Student: The site on this target, an mRNA interferase from Pseudomonadota, includes a tryptophan on a strand, with a minibinder helix lying against it. Here are the sequences.

Target: MLRGEVWWVEFEPAVGSEIRKTRPAVIVSNDAANRNLSRVVVVPVTSSAGRQYPGEAVVTVGGQSSKAMADQIMAADKSRLKTRMGALSKAQMLAVEDAIRVHLALAR

Starting binder: SNFKFEMSPEDLKEPREWFKNFTEDGLLETIEGAIESIESSIEKMKETDDEEEIEEYIEDIMYNIEMIKLAKEFLEKLRAQQ

Co-folded model of the target and the binder:
């Protein structure tokens, strides 16, 4: 599990639902943390073609144009990472990093 | 403890929607990743005696088997269009 990898991640069910939802997400935590902790930090990816906001980054997943949603950044237990499905390019990871910076109001 | 032996169709609803727009290379990469996840789960099962952990690893193996079947279904559809 390395920074920049895209995985199928199982997210907690919505209130009142027993059905787990699995979505693509990119690992954004650093690799020392990824090796040593029980959790990684992920940014979920959506296939939505809607308008891109500054806290969103365009990425390619499985050859499909998609959006990484920095406003949905979260910690995920490693057991929730089900299937690896590739890794983002360096350029795409820079875009994700910028979206995180914008969303979290971090300095450049 | 009772193992879960059957996956719900809802477990793969989102992957099925995504695969409609995946390239052949994207589908092949998913299959490779699912195989790697199965291998990892098998190795982790060998390292534990905890029945709850073993059950979770078996569920992960079963999930990834179904992921491979689903990706293969879409791969065959794409190749038939060529």
């Amino acid at each position: 599990m390395l920074r920049g990898e895209v995985w199928w991640v199982e997210f907690e069910p919505a209130v009142g639902s027993e059905i787990r939802k699995t979505r693509p997400a990119v690992i954004v935590s650093n690799d020392a943390a990824n090796r040593n902790l029980s959790r990684v930090v992920v940014v979920p990816v959506t296939s939505s073609a809607g308008r891109q906001y500054p806290g969103e980054a365009v990425v390619t997943v499985g050859g499909q144009s998609s959006k990484a949603m920095a406003d949905q950044i979260m910690a995920a237990d490693k057991s929730r990472l089900k299937t690896r499905m590739g890794a983002l390019s360096k350029a795409q990871m820079l875009a994700v990093e910028d979206a995180i910076r914008v969303h979290l109001a971090l300095a450049r | 403890s009772n193992f879960k032996f059957e996956m719900s169709p809802e477990d793969l609803k989102e992957p099925r929607e995504w695969f409609k727009n995946f390239t052949e290379d994207g589908l092949l990469e998913t299959i490779e990743g699912a195989i790697e996840s199965i291998e990892s789960s098998i190795e982790k099962m060998k390292e534990t005696d905890d029945e709850e952990e073993i059950e979770e690893y078996i569920e992960d193996i079963m999930y990834n088997i179904e992921m491979i079947k689903l990706a293969k279904e879409f791969l065959e559809k794409l190749r038939a269009q060529q």

How do the two meet?

Tutor: All structures and outcomes here are computed, not measured, with binding changes reflecting how a structure prediction model rates each variant's interface. That tryptophan is the target's W8, contacted by the binder's P15, W18 and F19 from helix 1 and M67 from helix 3. The binder's loop after helix 1 runs past the target's G62, while helices 2 and 3 meet the target's strand around K82 and R84. Each candidate is compared with the parent sequence, the best design up to that point.

Student: What does S37Y do in the binder's helix 2?

Tutor: It ranks worse. Serine hydrogen-bonds to the backbone of the target's K82. Tyrosine reaches the target's W7 and the L81 backbone instead, and although the binder's M67 gains contact with T83, its D60 loses a salt bridge to K82. The ring may be too large to preserve the arrangement around that lysine.

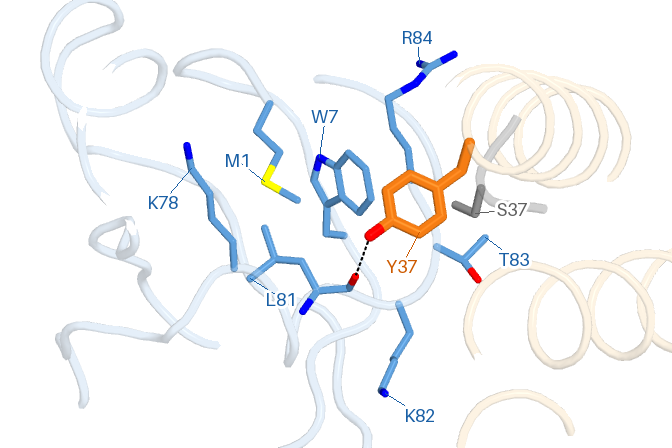
S37Y near the target's W7, L81 and K82, with the old side chain gray, the new one orange and target residues blue. Only one of the repeated predictions is pictured each time, with dashes for its possible hydrogen bonds; the text follows the consensus of the predictions, so the two can differ.

Student: And W18F, in helix 1?

Tutor: The predicted effect is negative. The binder's tryptophan spans the target's W8, P24, V45, T46, S47, V61, Q64 and S66. Phenylalanine keeps much of this but lets go of V61, Q64 and S66. The binder's E14 picks up the target's R23, which apparently cannot make up for the smaller ring.

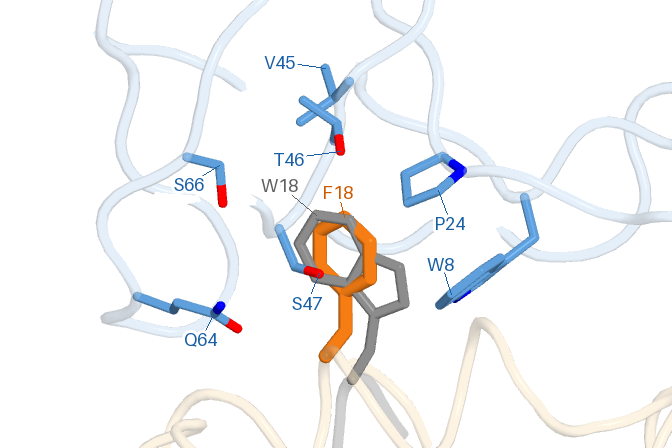
W18F among the target's W8, P24, V45, Q64 and S66.

Student: What about T30V, in helix 2?

Tutor: Predicted binding is improved, and this candidate becomes the parent sequence. Threonine only grazes the target's W8, T83, R84 and M85, and valine stays in light contact with all but W8. The binder's F22 also gains contact with the target's Q64. Those changes explain little, though replacing a hydroxyl with a methyl may suit the nonpolar neighborhood of M85.

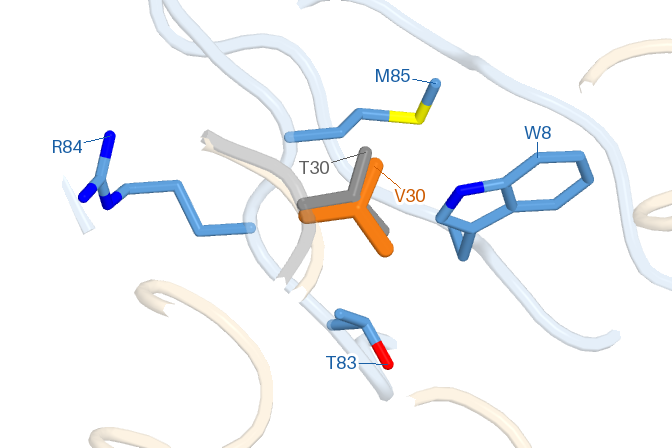
T30V beside the target's T83, R84 and M85.

Student: How does T23I fare in the loop?

Tutor: It ranks far worse. The binder's threonine holds the backbone of the target's G62 through both its own backbone and its hydroxyl. With isoleucine, the model cannot place the binder reliably, so there are no new contacts to interpret. Losing the hydroxyl and adding bulk at this close approach may both contribute.

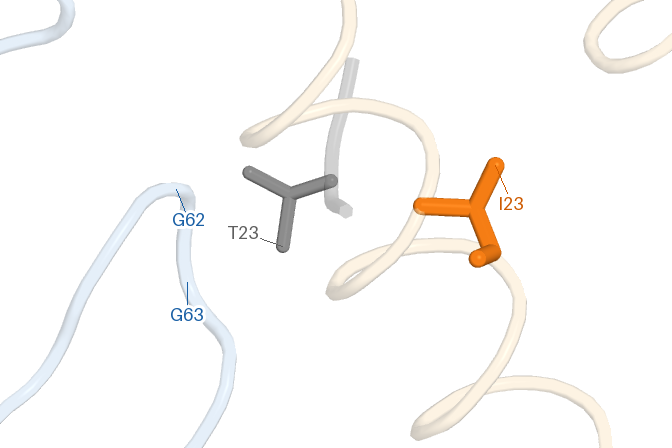
T23I laid onto the earlier design's pose, beside the target's G62 and G63.

Student: What happens with Y63F, in helix 3?

Tutor: This is a predicted gain, so F63 joins V30 in the parent sequence. Both rings rest against the target's K82, whose long hydrocarbon stem offers a nonpolar surface. The contacts don't explain the gain, but perhaps the tyrosine hydroxyl is poorly accommodated there.

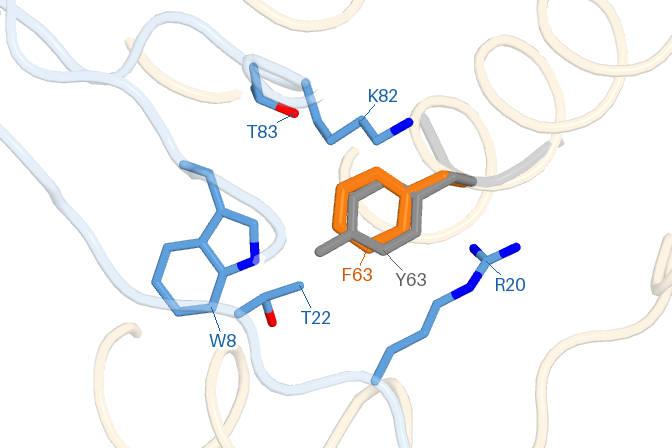
Y63F near the target's W8, K82 and T83.

Student: And F22W, in the loop?

Tutor: That candidate is less likely to bind, by the model. Phenylalanine lies against the target's V61, G62, Q64 and M85. Tryptophan keeps these, reaches W8, and hydrogen-bonds to Q64 and the V61 backbone. However, the binder's W18 loses V61, and its E29 and E32 lose salt bridges to the target's R84. The larger ring seems to make its new contacts at the expense of existing ones.

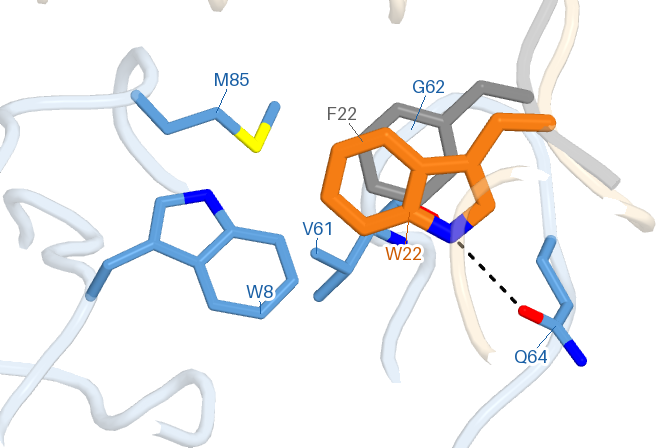
F22W among the target's W8, V61, G62, Q64 and M85.

Student: What does F63L do?

Tutor: Predicted binding is essentially unchanged, and the parent sequence keeps F63. Leucine leans on the target's K82 just as phenylalanine does, so this contact does not appear to need an aromatic ring.

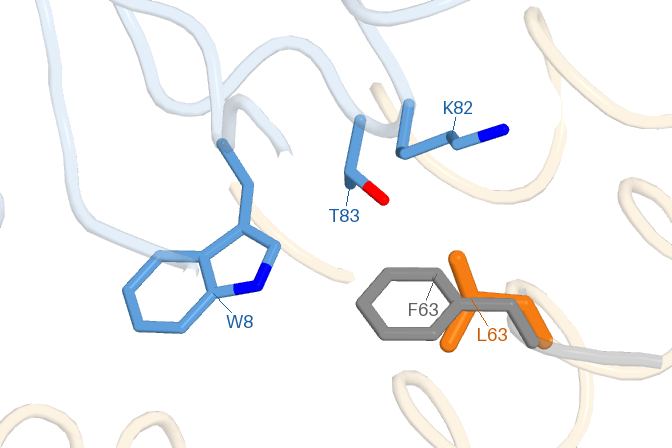
F63L beside the target's W8, K82 and T83.

Student: What about S37D?

Tutor: It brings a large predicted loss. The binder's aspartate gives up serine's hydrogen bond to the target's K82 backbone, touching W7 and bonding to the R84 backbone instead. The binder's E32 also loses its salt bridge with R84. As with tyrosine, the original bond is gone, which suggests that a small, neutral hydrogen-bond donor fits this spot.

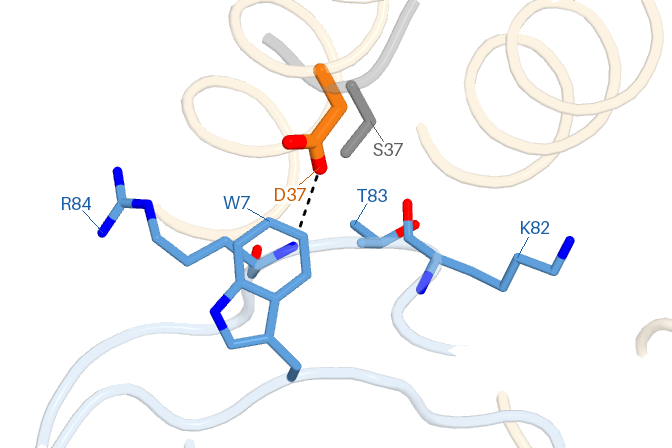
S37D near the target's W7, K82 and R84.

Student: And its helix 2 neighbor, with E36D?

Tutor: It ranks about the same and is not kept. The shorter acid still forms a salt bridge with the target's R84, although the binder's E29 loses its own. The flexible arginine can apparently pair with an acid of either length here.

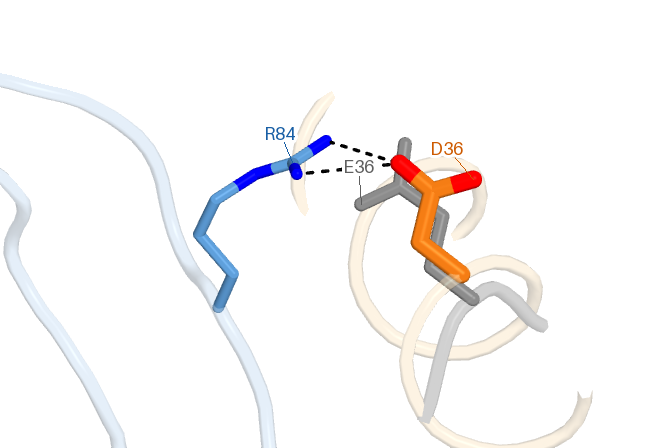
E36D beside the target's R84.

Student: How does E29Q, on the same helix, compare?

Tutor: The predicted effect is neutral, so E29 stays. The binder's glutamate pairs with the target's R84 and lies against M85 and G86, whereas glutamine only brushes them. With the binder's E32 and E36 also near that arginine, this charge may be redundant.

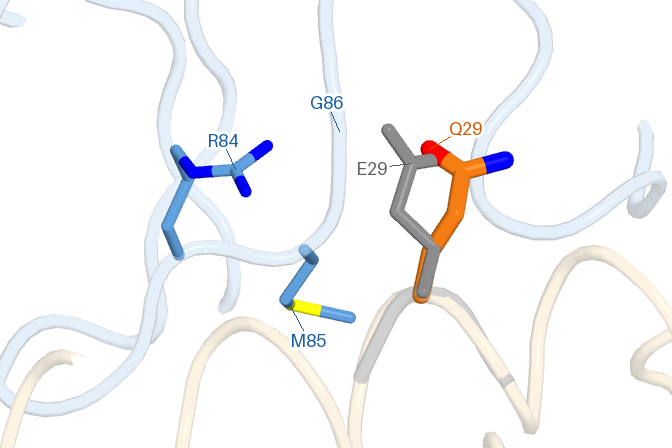
E29Q beside the target's R84, M85 and G86.

Student: What does E14D do in helix 1?

Tutor: Predicted binding is reduced. The binder's glutamate rests against the target's W8, while the shorter aspartate merely skims I19, and the pose shifts. The binder's P15 and F63 now meet I19 and its F22 meets W8, but E29 and E32 lose R84, and E29 also leaves G86. Since the charge is the same, glutamate's extra length probably helps seat the helix.

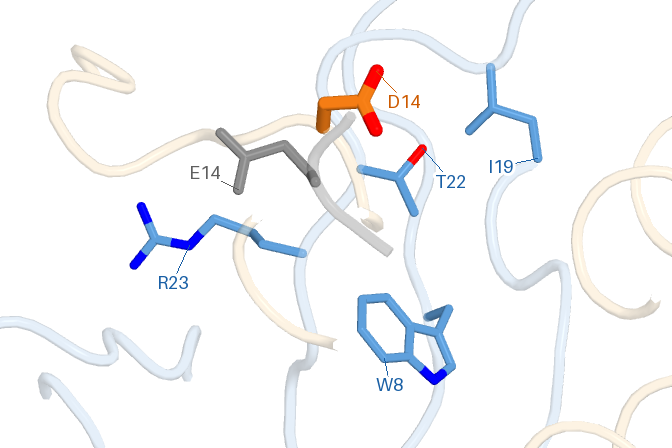
E14D near the target's W8, I19, T22 and R23.

Student: And P15D, next door?

Tutor: The model ranks it worse. Like proline, aspartate contacts the target's W8, and it adds a hydrogen bond to T22. The binder's F22 gains W8 and its F63 gains T22, but again the E29 and E32 bridges to R84 disappear, along with E29's contact with G86. A charge against the tryptophan may be unfavorable enough to outweigh the new bond.

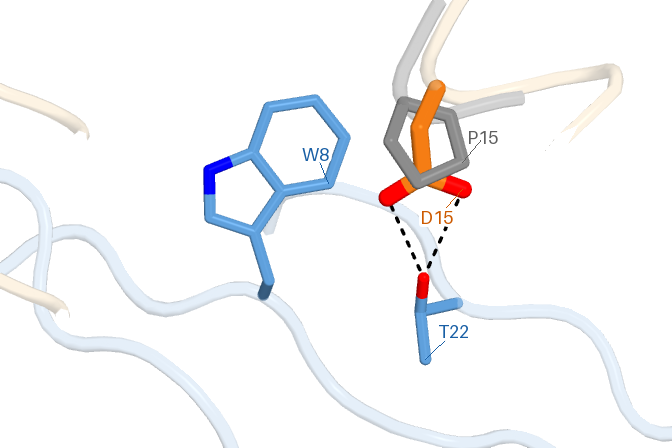
P15D beside the target's W8 and T22.

Student: What about F22Y?

Tutor: It is far less likely to bind, by the model. Tyrosine touches the same target residues as phenylalanine: V61, G62, Q64 and M85. Yet the binder's T23 loses its side-chain hydrogen bond to the G62 backbone, and E32 loses R84. Taken with the tryptophan result, this suggests little room for extra size or polarity on the ring.

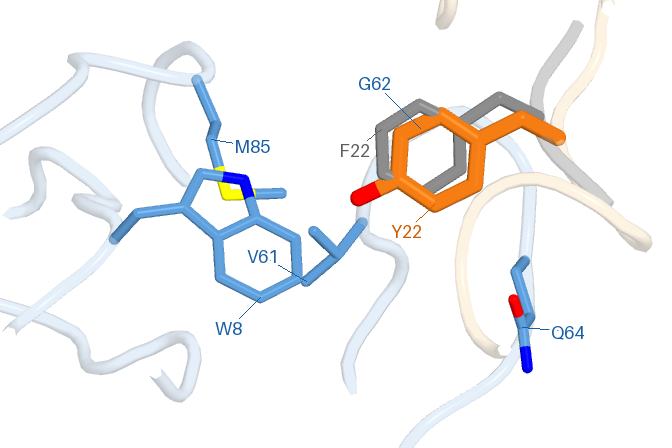
F22Y among the target's V61, G62, Q64 and M85.

Student: How does P15I fare?

Tutor: It ranks better, and I15 enters the parent sequence alongside V30 and F63. Isoleucine keeps proline's contact with the target's W8, and the binder's D11 gains hydrogen bonds to the side chain and backbone of the target's T22. Replacing proline may relax the helix, but aspartate removes proline too, so the nonpolar side chain probably matters.

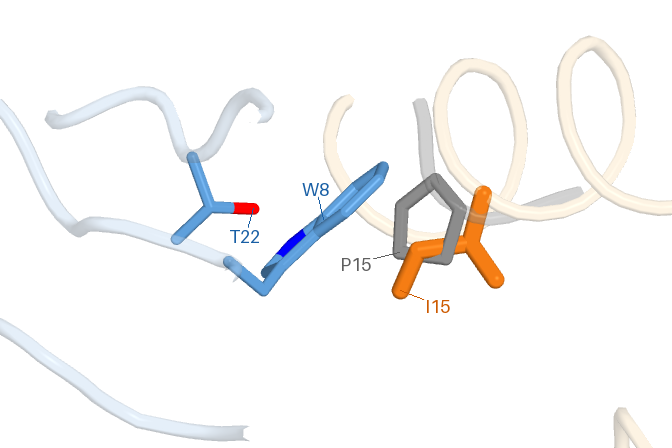
P15I beside the target's W8 and T22.

Student: And N21K, at the end of helix 1?

Tutor: There is no clear change in predicted binding, so N21 stays. Asparagine and lysine both lie against the target's Q64, and the added positive charge finds no salt-bridge partner.

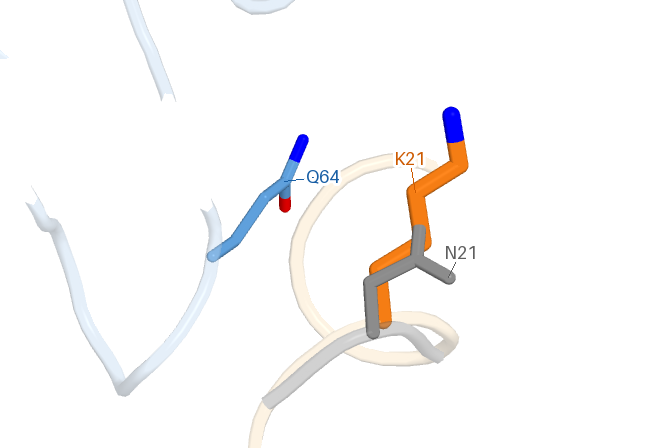
N21K beside the target's Q64.

Student: What does E32Q do in helix 2?

Tutor: It ranks level with the parent sequence and is not adopted. The binder's salt bridge to the target's R84 fades to a glancing contact. So although this bridge disappears in several poorer candidates, its loss alone is unlikely to explain them.

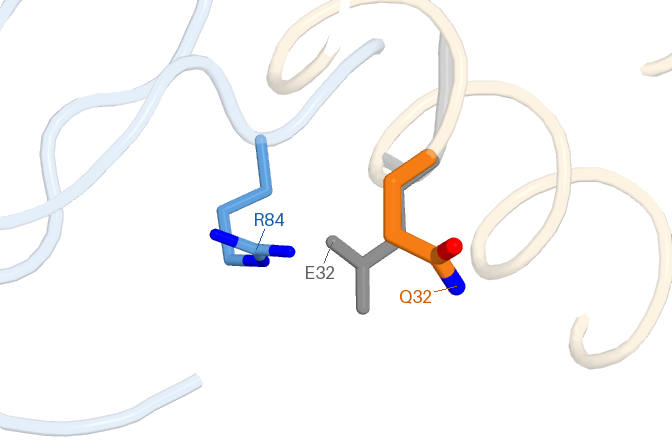
E32Q beside the target's R84.

Student: What about F63S?

Tutor: Predicted binding stays about the same, and F63 is retained. In the current parent sequence, phenylalanine touches the target's W8 and K82. Serine makes no lasting contact with the target, and the binder's W18 also loses W8. Since leucine and serine both match phenylalanine, the earlier gain may owe more to removing tyrosine than to anything the ring supplies.

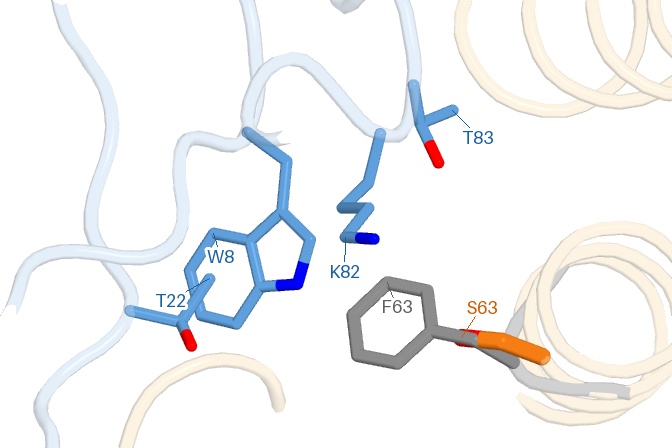
F63S near the target's W8, K82 and T83.

Student: And reversing a charge with E32R?

Tutor: The predicted effect is negligible, so the parent sequence keeps E32. The salt bridge with the target's R84 goes, and the binder's new arginine has no consistent partner on the target. It can presumably turn toward solvent and avoid the like charge.

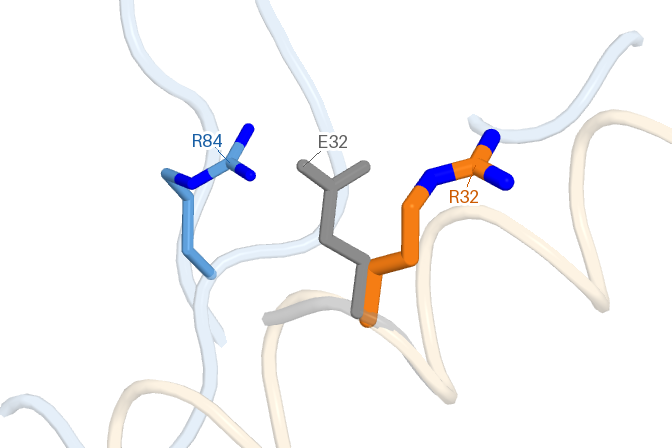
E32R near the target's R84.

Student: What happens with E10Y, in helix 1?

Tutor: It ranks about the same and is not carried forward. Glutamate and tyrosine both contact the target's I19. A ring could cover more of that nonpolar loop residue, but no advantage shows.

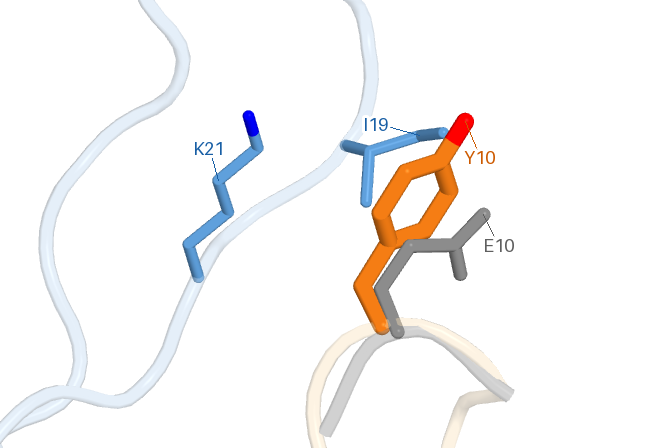
E10Y near the target's I19 and K21.

Student: Which design is best overall?

Tutor: The one carrying P15I+T30V+Y63F. It ranks far better than the start, and its predicted interface is confident.

Final binder: SNFKFEMSPEDLKEIREWFKNFTEDGLLEVIEGAIESIESSIEKMKETDDEEEIEEYIEDIMFNIEMIKLAKEFLEKLRAQQ

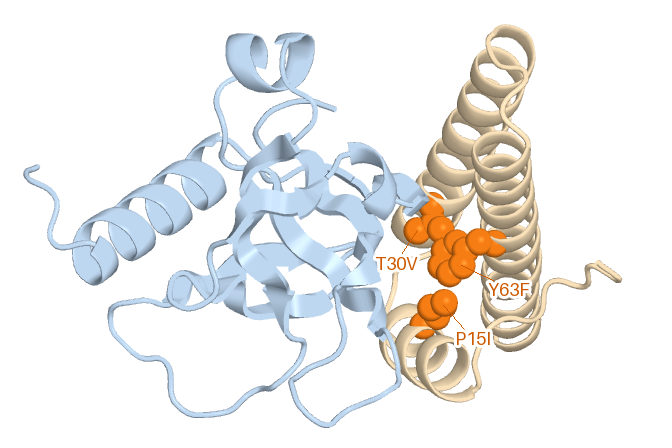
The whole final complex, with the target pale blue, the binder pale orange and the side chains that differ from the start as orange spheres.

Student: What does this target want from a binder?

Tutor: The predictions favor nonpolar cover for the target's W8 and M85, framed by hydrogen bonds to its backbone. On the binder, that means tryptophan at 18 reaching from W8 across to Q64 and S66, isoleucine at 15 and a full-length glutamate at 14 against W8, and phenylalanine at 22 and valine at 30 by M85. Small hydroxyl residues are favored at 23 and 37, where threonine meets the target's G62 and serine meets its K82. In the final model, the binder's D11 also bonds to T22, and its D60 and N64 hold K82, though these positions are untested.

There is more freedom at binder positions 10 and 21, at 63 apart from tyrosine, and among the acids facing the target's R84, at least when they change one at a time. The predictions argue against shrinking 14 or 18, placing aspartate at 15, enlarging the ring at 22, putting isoleucine at 23, or adding bulk or negative charge at 37.